Side-chain variants of a nanobody designed against an antibiotic biosynthesis monooxygenase

A surface that mixes hydrophobic and charged side chains poses a double problem: a binder must cover the nonpolar groups without stripping water from polar ones that it cannot partner. The site considered here, on an antibiotic biosynthesis monooxygenase from Actinomycetota, spreads such a mixture over helices and neighbouring strands. All structures and binding effects described are predicted by computation, and none has been measured.

Target sequence: MDAGQAFGFLVTLEAIPGRQHDVIEFLKKARQLVEAEHGTRTWYAFRSGSTTFGIFDTFDTADDRGVHLHGEVRAALEEFGDELFSAPPVITPVEVLGSKPRT

Starting nanobody sequence: DVQLVESGGGLVQAGGSLRLSCAASGFTRPTVYEYWGRQAPGKGREWVSGIWYEDESLAYASSVKGRFTISRDNAKNTLYLQMNNLKPEDTALYYCARIASRHPIRFRNYWGQGTQVTVSS

A model of the two together, with the target as the first chain:
């Protein structure tokens, strides 16, 4: 594993109109699930529009990203997705080109 | 009609090797990710290894890293899993799966019937 490289996912989530609060609660629960994932280095859930939400997360290795993809957050997306989202979640693997750690 | 067919399983002694194959057909949408999973008797499904199509990055579960190697032959549309230094705890039904870009999100609709691997001590 090369120093300074990071793997990530950008997940796009489009809420069914009227379900925005439910998506927010889903994302709060997803954060709790990801706290148990030691290989998930950073995890951000965000809202970028009235019904547009997302997740951006990073991993040190492709192995850790694989564990996350097959983890409990993805299982929850599959289980509850039709009730919450107007389109299927879009999961895009990304290469992290830079970050500024807090300090 | 999409189809994934696994082969190469069998009975092997601990320390032995097997090579699994997964032949794919009928996929019309681009593949993003291909992977192997396994299910031991009476247990839940466990992810084993995956390969991302575009950058060919490989990923392994910690239980198999260093012993298993995932690879793909694009000309044959076939995914492989080379399993070395097999242990009794590797005994499981092994299945392959694909995730296609965008539509549809039916991860579980794109997996095969599986091939049995039994590792005796």
């Amino acid at each position: 594993m090369d120093a300074g490289q990071a793997f990530g996912f950008l997940v796009t989530l489009e809420a069914i109109p009227g379900r925005q609060h439910d998506v927010i609660e889903f994302l709060k629960k997803a954060r709790q699930l990801v706290e148990a994932e030691h290989g998930t280095r950073t995890w951000y859930a965000f809202r970028s529009g009235s019904t547009t939400f997302g997740i951006f997360d990073t991993f040190d290795t492709a192995d850790d990203r694989g564990v996350h993809l097959h983890g409990e957050v993805r299982a929850a997306l599959e289980e509850f997705g039709d009730e919450l989202f107007s389109a299927p979640p879009v999961i895009t693997p990304v290469e992290v080109l830079g970050s500024k750690p807090r300090t | 009609d999409v189809q994934l067919v696994e082969s190469g399983g069998g009975l092997v002694q601990a320390g032995g090797s097997l090579r699994l194959s997964c032949a794919a057909s009928g996929f019309t949408r681009p593949t993003v990710y291909e992977y192997w999973g396994r299910q031991a008797p009476g247990k839940g499904r466990e992810w084993v290894s995956g390969i991302w199509y575009e950058d060919e990055s490989l990923a392994y579960a910690s239980s198999v890293k260093g012993r298993f190697t995932i690879s793909r032959d694009n000309a044959k549309n076939t995914l492989y899993l080379q399993m070395n230094n097999l242990k009794p705890e590797d005994t499981a039904l092994y299945y392959c799966a694909r995730i296609a870009s965008r539509h549809p999100i039916r991860f579980r609709n794109y997996w095969g019937q599986g091939t049995q691997v039994t590792v005796s001590s």

Residues are numbered sequentially along each chain, not by an antibody scheme, and belong to the binder unless assigned to the target. Each round is compared with the working design, the highest-ranked variant up to that point.

Round 1 combines W52R in CDR2 with R102E in CDR3. The variant is predicted to bind less tightly than the starting design. Trp52 originally lies against target Phe9, Leu69 and Pro93, while Arg102 only grazes target Val90. The variant cannot be placed reliably. A charge probably suits that hydrophobic patch poorly, although either mutation could contribute.

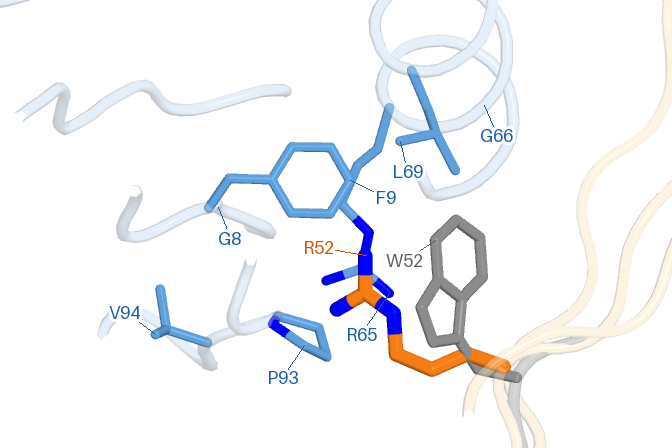
W52R is overlaid on the earlier pose, with the old side chain gray, the new one orange and target residues, including Phe9, Leu69 and Pro93, blue. These views use one predicted model apiece and draw its polar contacts as dashes; only those that persist from model to model count as bonds in the text.

Round 2 tests W52Q alone. Predicted affinity stands below that of the working design. No dependable pose emerges, but this time the loss belongs to position 52. Glutamine is neutral, which suggests that losing the broad indole surface against target Phe9, Leu69 and Pro93 is costly even without an added charge.

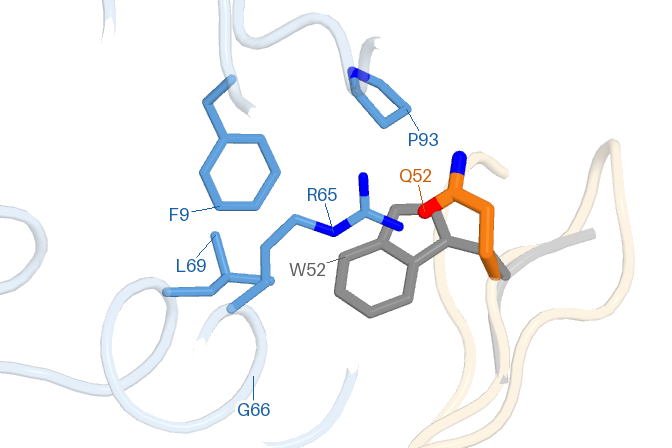
W52Q is overlaid on the earlier pose beside target Phe9, Leu69 and Pro93.

Round 3 pairs W52N with I105F in CDR3. So mutated, the binder is expected to hold the target less strongly. Ile105 makes only marginal contact with target Pro88 beforehand, and the new geometry is uncertain. A short, polar asparagine plausibly fails to cover the tryptophan's patch, though the effect of Phe105 cannot be separated.

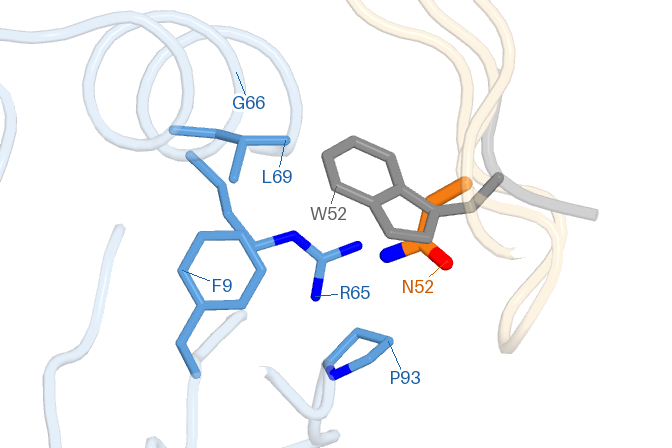
W52N is overlaid on the earlier pose near target Phe9, Leu69 and Pro93.

Round 4 introduces D55E in CDR2 and F107Q in CDR3. The modelled complex is tighter than that of the working design. Asp55 scarcely reaches target Arg65, whereas Glu55, one methylene longer, forms a salt bridge with it and rests on target Pro93. Gln107 gives up the phenylalanine's packing against target Arg74 and only brushes target Pro89, Val90 and Ile91. The salt bridge is an attractive explanation, but neither mutation is isolated. Both are carried forward.

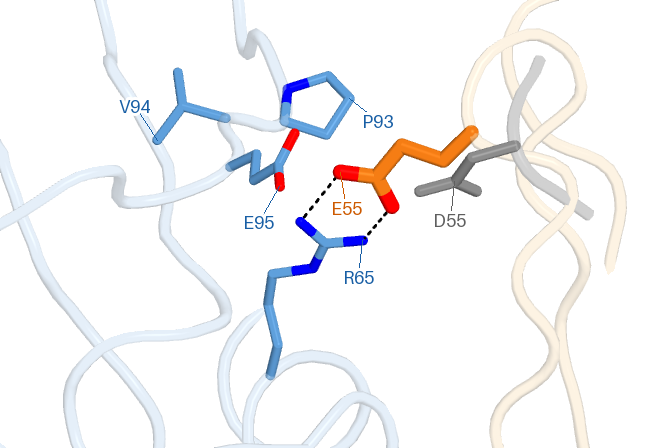
D55E is shown with target Arg65 and Pro93.

Round 5 makes Y33F in CDR1 and I99L in CDR3. Computed affinity falls far below that of the working design. Tyr33 sits against target Leu69 and His70 and hydrogen-bonds to the histidine, while Ile99 hardly meets target Arg74. The variant has no trustworthy pose. Phenylalanine keeps the ring but lacks the hydroxyl, so a lost hydrogen bond may be responsible, although Leu99 could also disturb its loop.

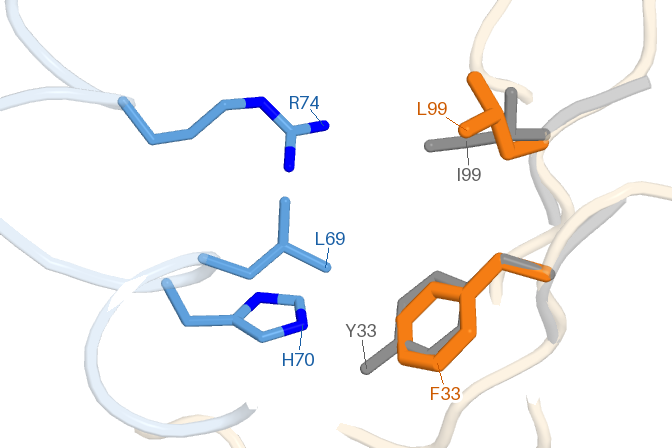
Y33F and I99L are overlaid on the earlier pose with target Leu69, His70 and Arg74.

Round 6 applies S101G and Q107F, both in CDR3. With these mutations, the binder is predicted to bind more strongly. The restored Phe107 trades glancing contacts around target Val90 for packing against target Arg74, whose long side chain and flat cationic tip can suit an aromatic ring. Position 101 has no persistent target contact before or after, so any contribution from glycine is presumably indirect. Both mutations are kept, alongside Glu55.

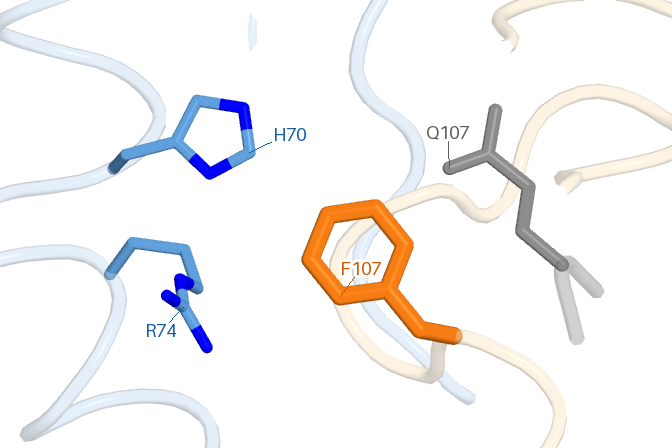
Q107F is shown near target His70 and Arg74, with the old binder laid onto the new pose.

Round 7 tests Y35L in CDR1. The predicted complex is far less tight than that of the working design. Tyr35 presses against target His70, which Leu35 barely reaches. Hydrophobic character alone seems insufficient here, probably because a shorter, branched side chain cannot reproduce the reach and flat face of tyrosine.

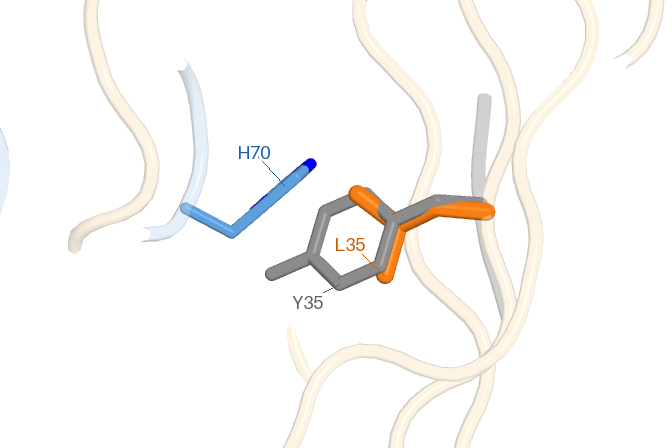
Y35L is shown beside target His70.

Round 8 tests W52L. Modelled affinity stands far below that of the working design. The contacts of Trp52 with target Phe9, Leu69 and Pro93 give way to an uncertain arrangement. Because leucine is nonpolar and still loses, the patch appears to need the size and shape of the indole as well as its hydrophobicity.

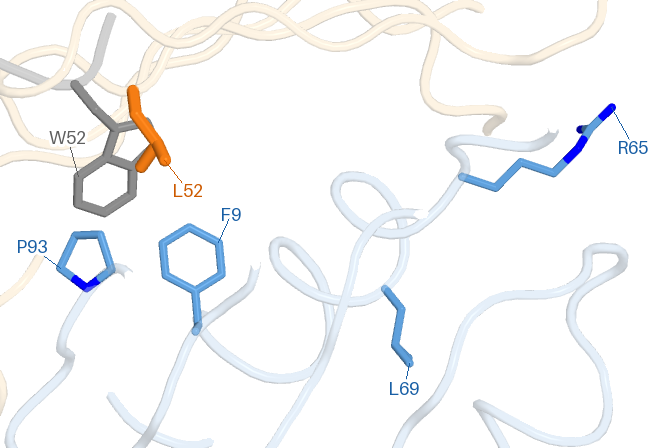
W52L is shown with target Phe9, Leu69 and Pro93.

Round 9 places A59W in CDR2. Given this mutation, the binder is expected to bind much less strongly. The methyl group of Ala59 fits against Ala62 on a target helix, and no reliable pose is found with tryptophan. Two alanines in contact imply closely spaced backbones, probably leaving no room for a double ring.

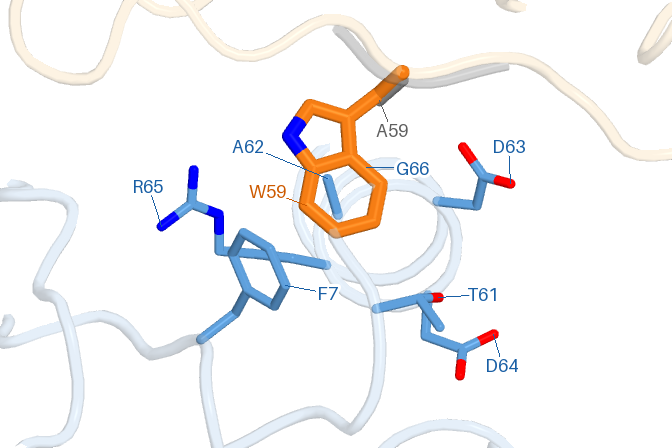
A59W is overlaid on the earlier pose among target Ala62, Asp63, Arg65 and Gly66.

Round 10 combines E55W and A59R. The resulting complex is computed to be much weaker than that of the working design. Trp55 cannot keep the salt bridge to target Arg65, and Arg59 puts a long cation where a methyl group meets target Ala62. Either could account for the loss, and the variant's placement is too uncertain to distinguish them.

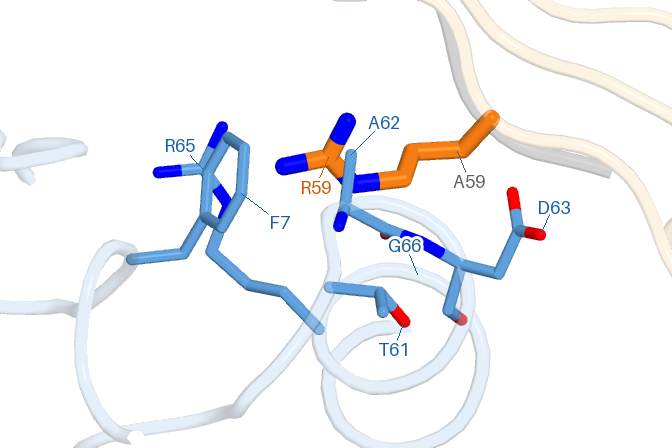
A59R is overlaid on the earlier pose near target Ala62, Asp63 and Arg65.

Round 11 makes L58T in CDR2 and R106D in CDR3. Predicted affinity is roughly level with that of the working design, and neither mutation is retained. Leucine and threonine at position 58 both skim target Ala62 and Asp63. Arg106 has a faint contact with target Pro88, while Asp106 has no lasting partner. These positions seem peripheral in this design, which would explain why even a charge reversal is tolerated.

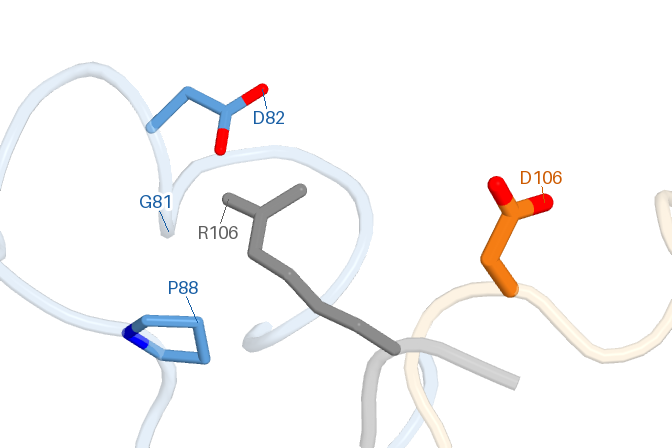
R106D is shown with target Gly81, Asp82 and Pro88.

Round 12 alters CDR1 with Y33S and Y35F. If so changed, the binder is predicted to bind far less strongly. Both tyrosines ordinarily contact target His70, and Tyr33 also covers target Leu69. Serine removes one ring and phenylalanine removes the other residue's hydroxyl. With no credible pose and two simultaneous changes, the value of the Tyr35 hydroxyl remains unknown.

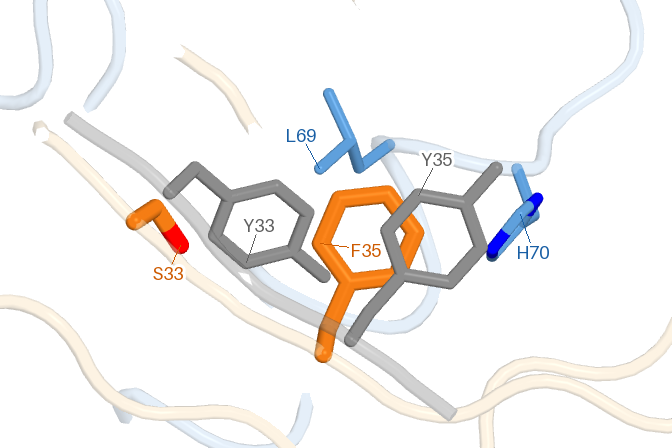
Y33S and Y35F are shown beside target Leu69 and His70.

Round 13 pairs E55V with I105L. The modelled complex is far looser than that of the working design. Valine cannot replace Glu55 as a charged partner for target Arg65. Ile105 by now lies against target Ile91, so moving its branch point could also spoil a fit. The new contacts cannot be established, and both explanations stay open.

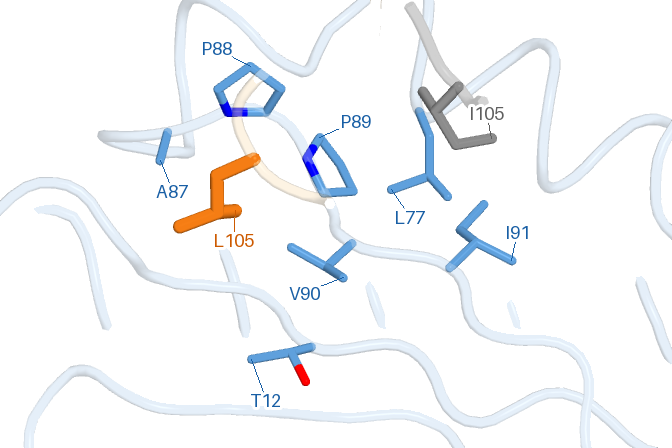
I105L is overlaid on the earlier pose near target Leu77, Pro89 and Ile91.

Round 14 tests A59N. Computed affinity lies far below that of the working design. The contact of Ala59 with target Ala62 is again replaced by an unresolved arrangement. Asparagine is much smaller than tryptophan, so even a modest, polar enlargement appears to be too much for this close approach.

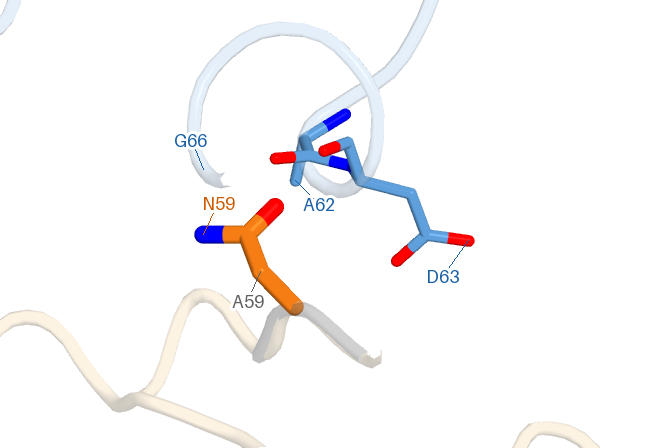
A59N is overlaid on the earlier pose beside target Ala62, Asp63 and Gly66.

Round 15 introduces H103V in CDR3. With this mutation, the binder is expected to bind more strongly, and the variant becomes the working design. His103 rests on target Pro88, whereas Val103 packs against target Ile91 and forms a backbone-to-backbone hydrogen bond with it. Valine is beta-branched and favors extended conformations, which may help the loop align with the target strand. Its neighbours gain contacts too: Ile105 makes a backbone hydrogen bond to target Arg74, Arg106 meets target Glu78, and Phe107 reaches target Leu69. The benefit may therefore come from reseating this stretch of the loop.

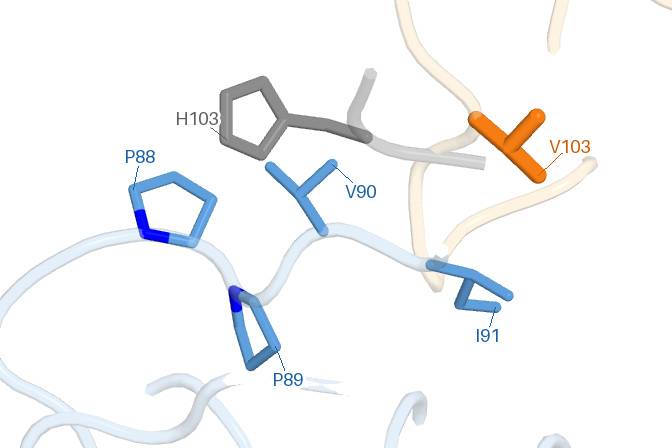
H103V is shown with target Pro88, Pro89, Val90 and Ile91.

Round 16 combines W52R and I99L. The complex is predicted to be far less tight than that of the working design. Ile99 has no regular target contact at this stage, while Trp52 still covers target Phe9, Leu69 and Pro93. The variant cannot be positioned with confidence. Its loss agrees with the other replacements of Trp52, although an indirect effect of Leu99 is possible.

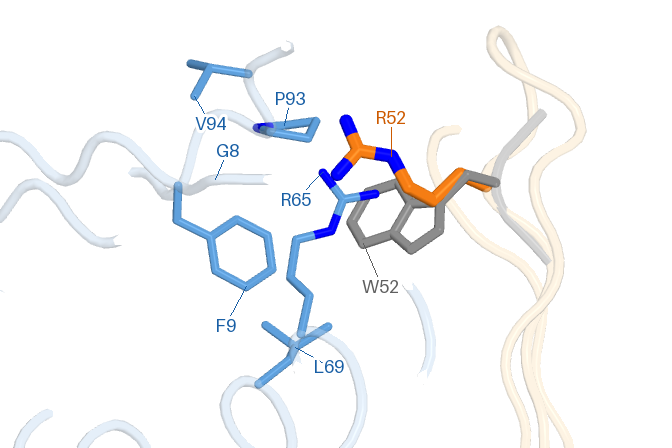
W52R is overlaid on the earlier pose among target Phe9, Arg65, Leu69 and Pro93.

Round 17 makes V103S and F107L. Modelled affinity stands below that of the working design. Ser103 hydrogen-bonds to the backbone of target Pro89 in place of valine's packing and backbone bond with target Ile91, and Arg102 loses its contact with target Val90. Leu107 keeps the phenylalanine's partners, target Leu69, His70 and Arg74. The contact changes thus cluster along the target strand, though this pair alone cannot assign the cause.

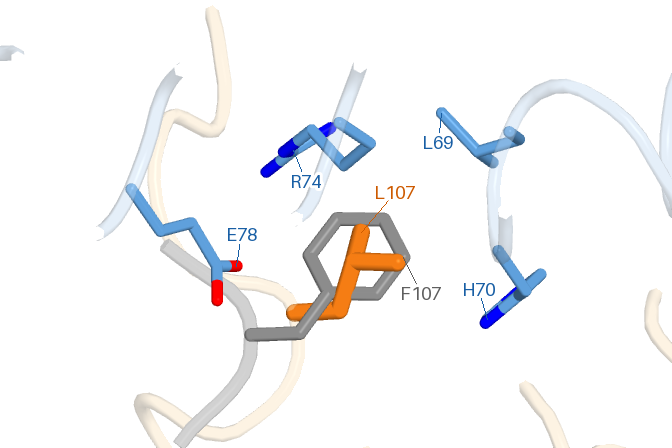
F107L is shown with target Leu69, His70, Arg74 and Glu78.

Round 18 tests F107L by itself. The mutated binder is predicted to bind about as strongly, and Phe107 stays. Either side chain lies against target Leu69, His70 and Arg74, so an aromatic ring seems dispensable here. This points to V103S as the source of the preceding loss, probably through weaker engagement of the strand.

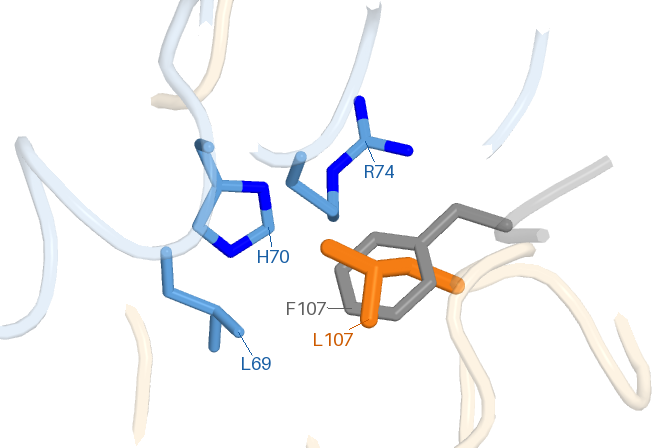
F107L is shown beside target Leu69, His70 and Arg74.

Round 19 pairs Y35Q with F107E. The computed complex is much weaker than that of the working design. Tyr35 and Phe107 both adjoin target His70, with Phe107 also covering target Leu69 and Arg74, and their replacements yield no dependable pose. Glutamate might in principle pair with the arginine, but exchanging both rings for polar groups probably sacrifices packing and adds a cost of shedding water.

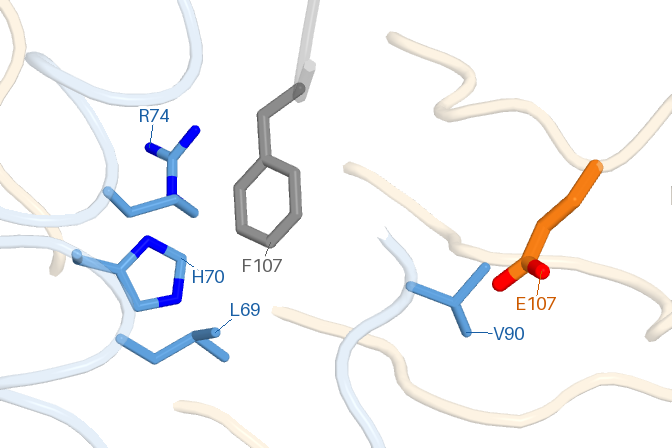
F107E is overlaid on the earlier pose near target Leu69, His70 and Arg74.

The best design overall is the one from round 15, which differs from the start by D55E, S101G and H103V. Its predicted binding is far better than that of the starting nanobody, and its interface is modelled with confidence.

Final sequence: DVQLVESGGGLVQAGGSLRLSCAASGFTRPTVYEYWGRQAPGKGREWVSGIWYEEESLAYASSVKGRFTISRDNAKNTLYLQMNNLKPEDTALYYCARIAGRVPIRFRNYWGQGTQVTVSS

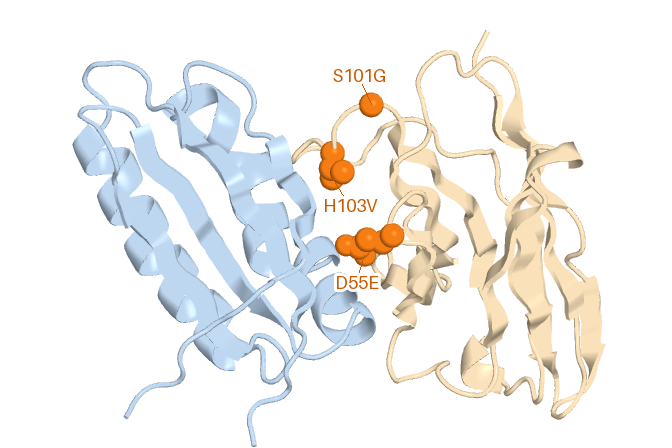
The whole final complex is shown with the target pale blue, the binder pale orange and the side chains that differ from the start as orange spheres.

The predictions favor a binder that brings aromatic side chains to the surface around target Leu69 and His70. Trp52 covers the patch formed by target Phe9, Leu69 and Pro93, while Tyr33 and Tyr35 meet target His70, the former through a hydrogen bond. Position 59 is best left as alanine against target Ala62, and glutamate at 55 has the reach and charge for target Arg65, although it is never varied alone. In the framework, Trp47 contacts target Gly66, Val67 and His70, and Tyr60 and Lys65 engage target Asp63, but their tolerance of change is untested.

In CDR3, the predictions favor valine at 103 against target Ile91, accompanied by Ile105 near target Leu77 and by a sizeable nonpolar residue at 107, either phenylalanine or leucine. They disfavor smaller or charged replacements for Trp52, added bulk at 59, loss of the ring at 35, and serine or histidine at 103. On the weaker evidence of paired mutations, they also argue against replacing Tyr33 or removing the charge at 55.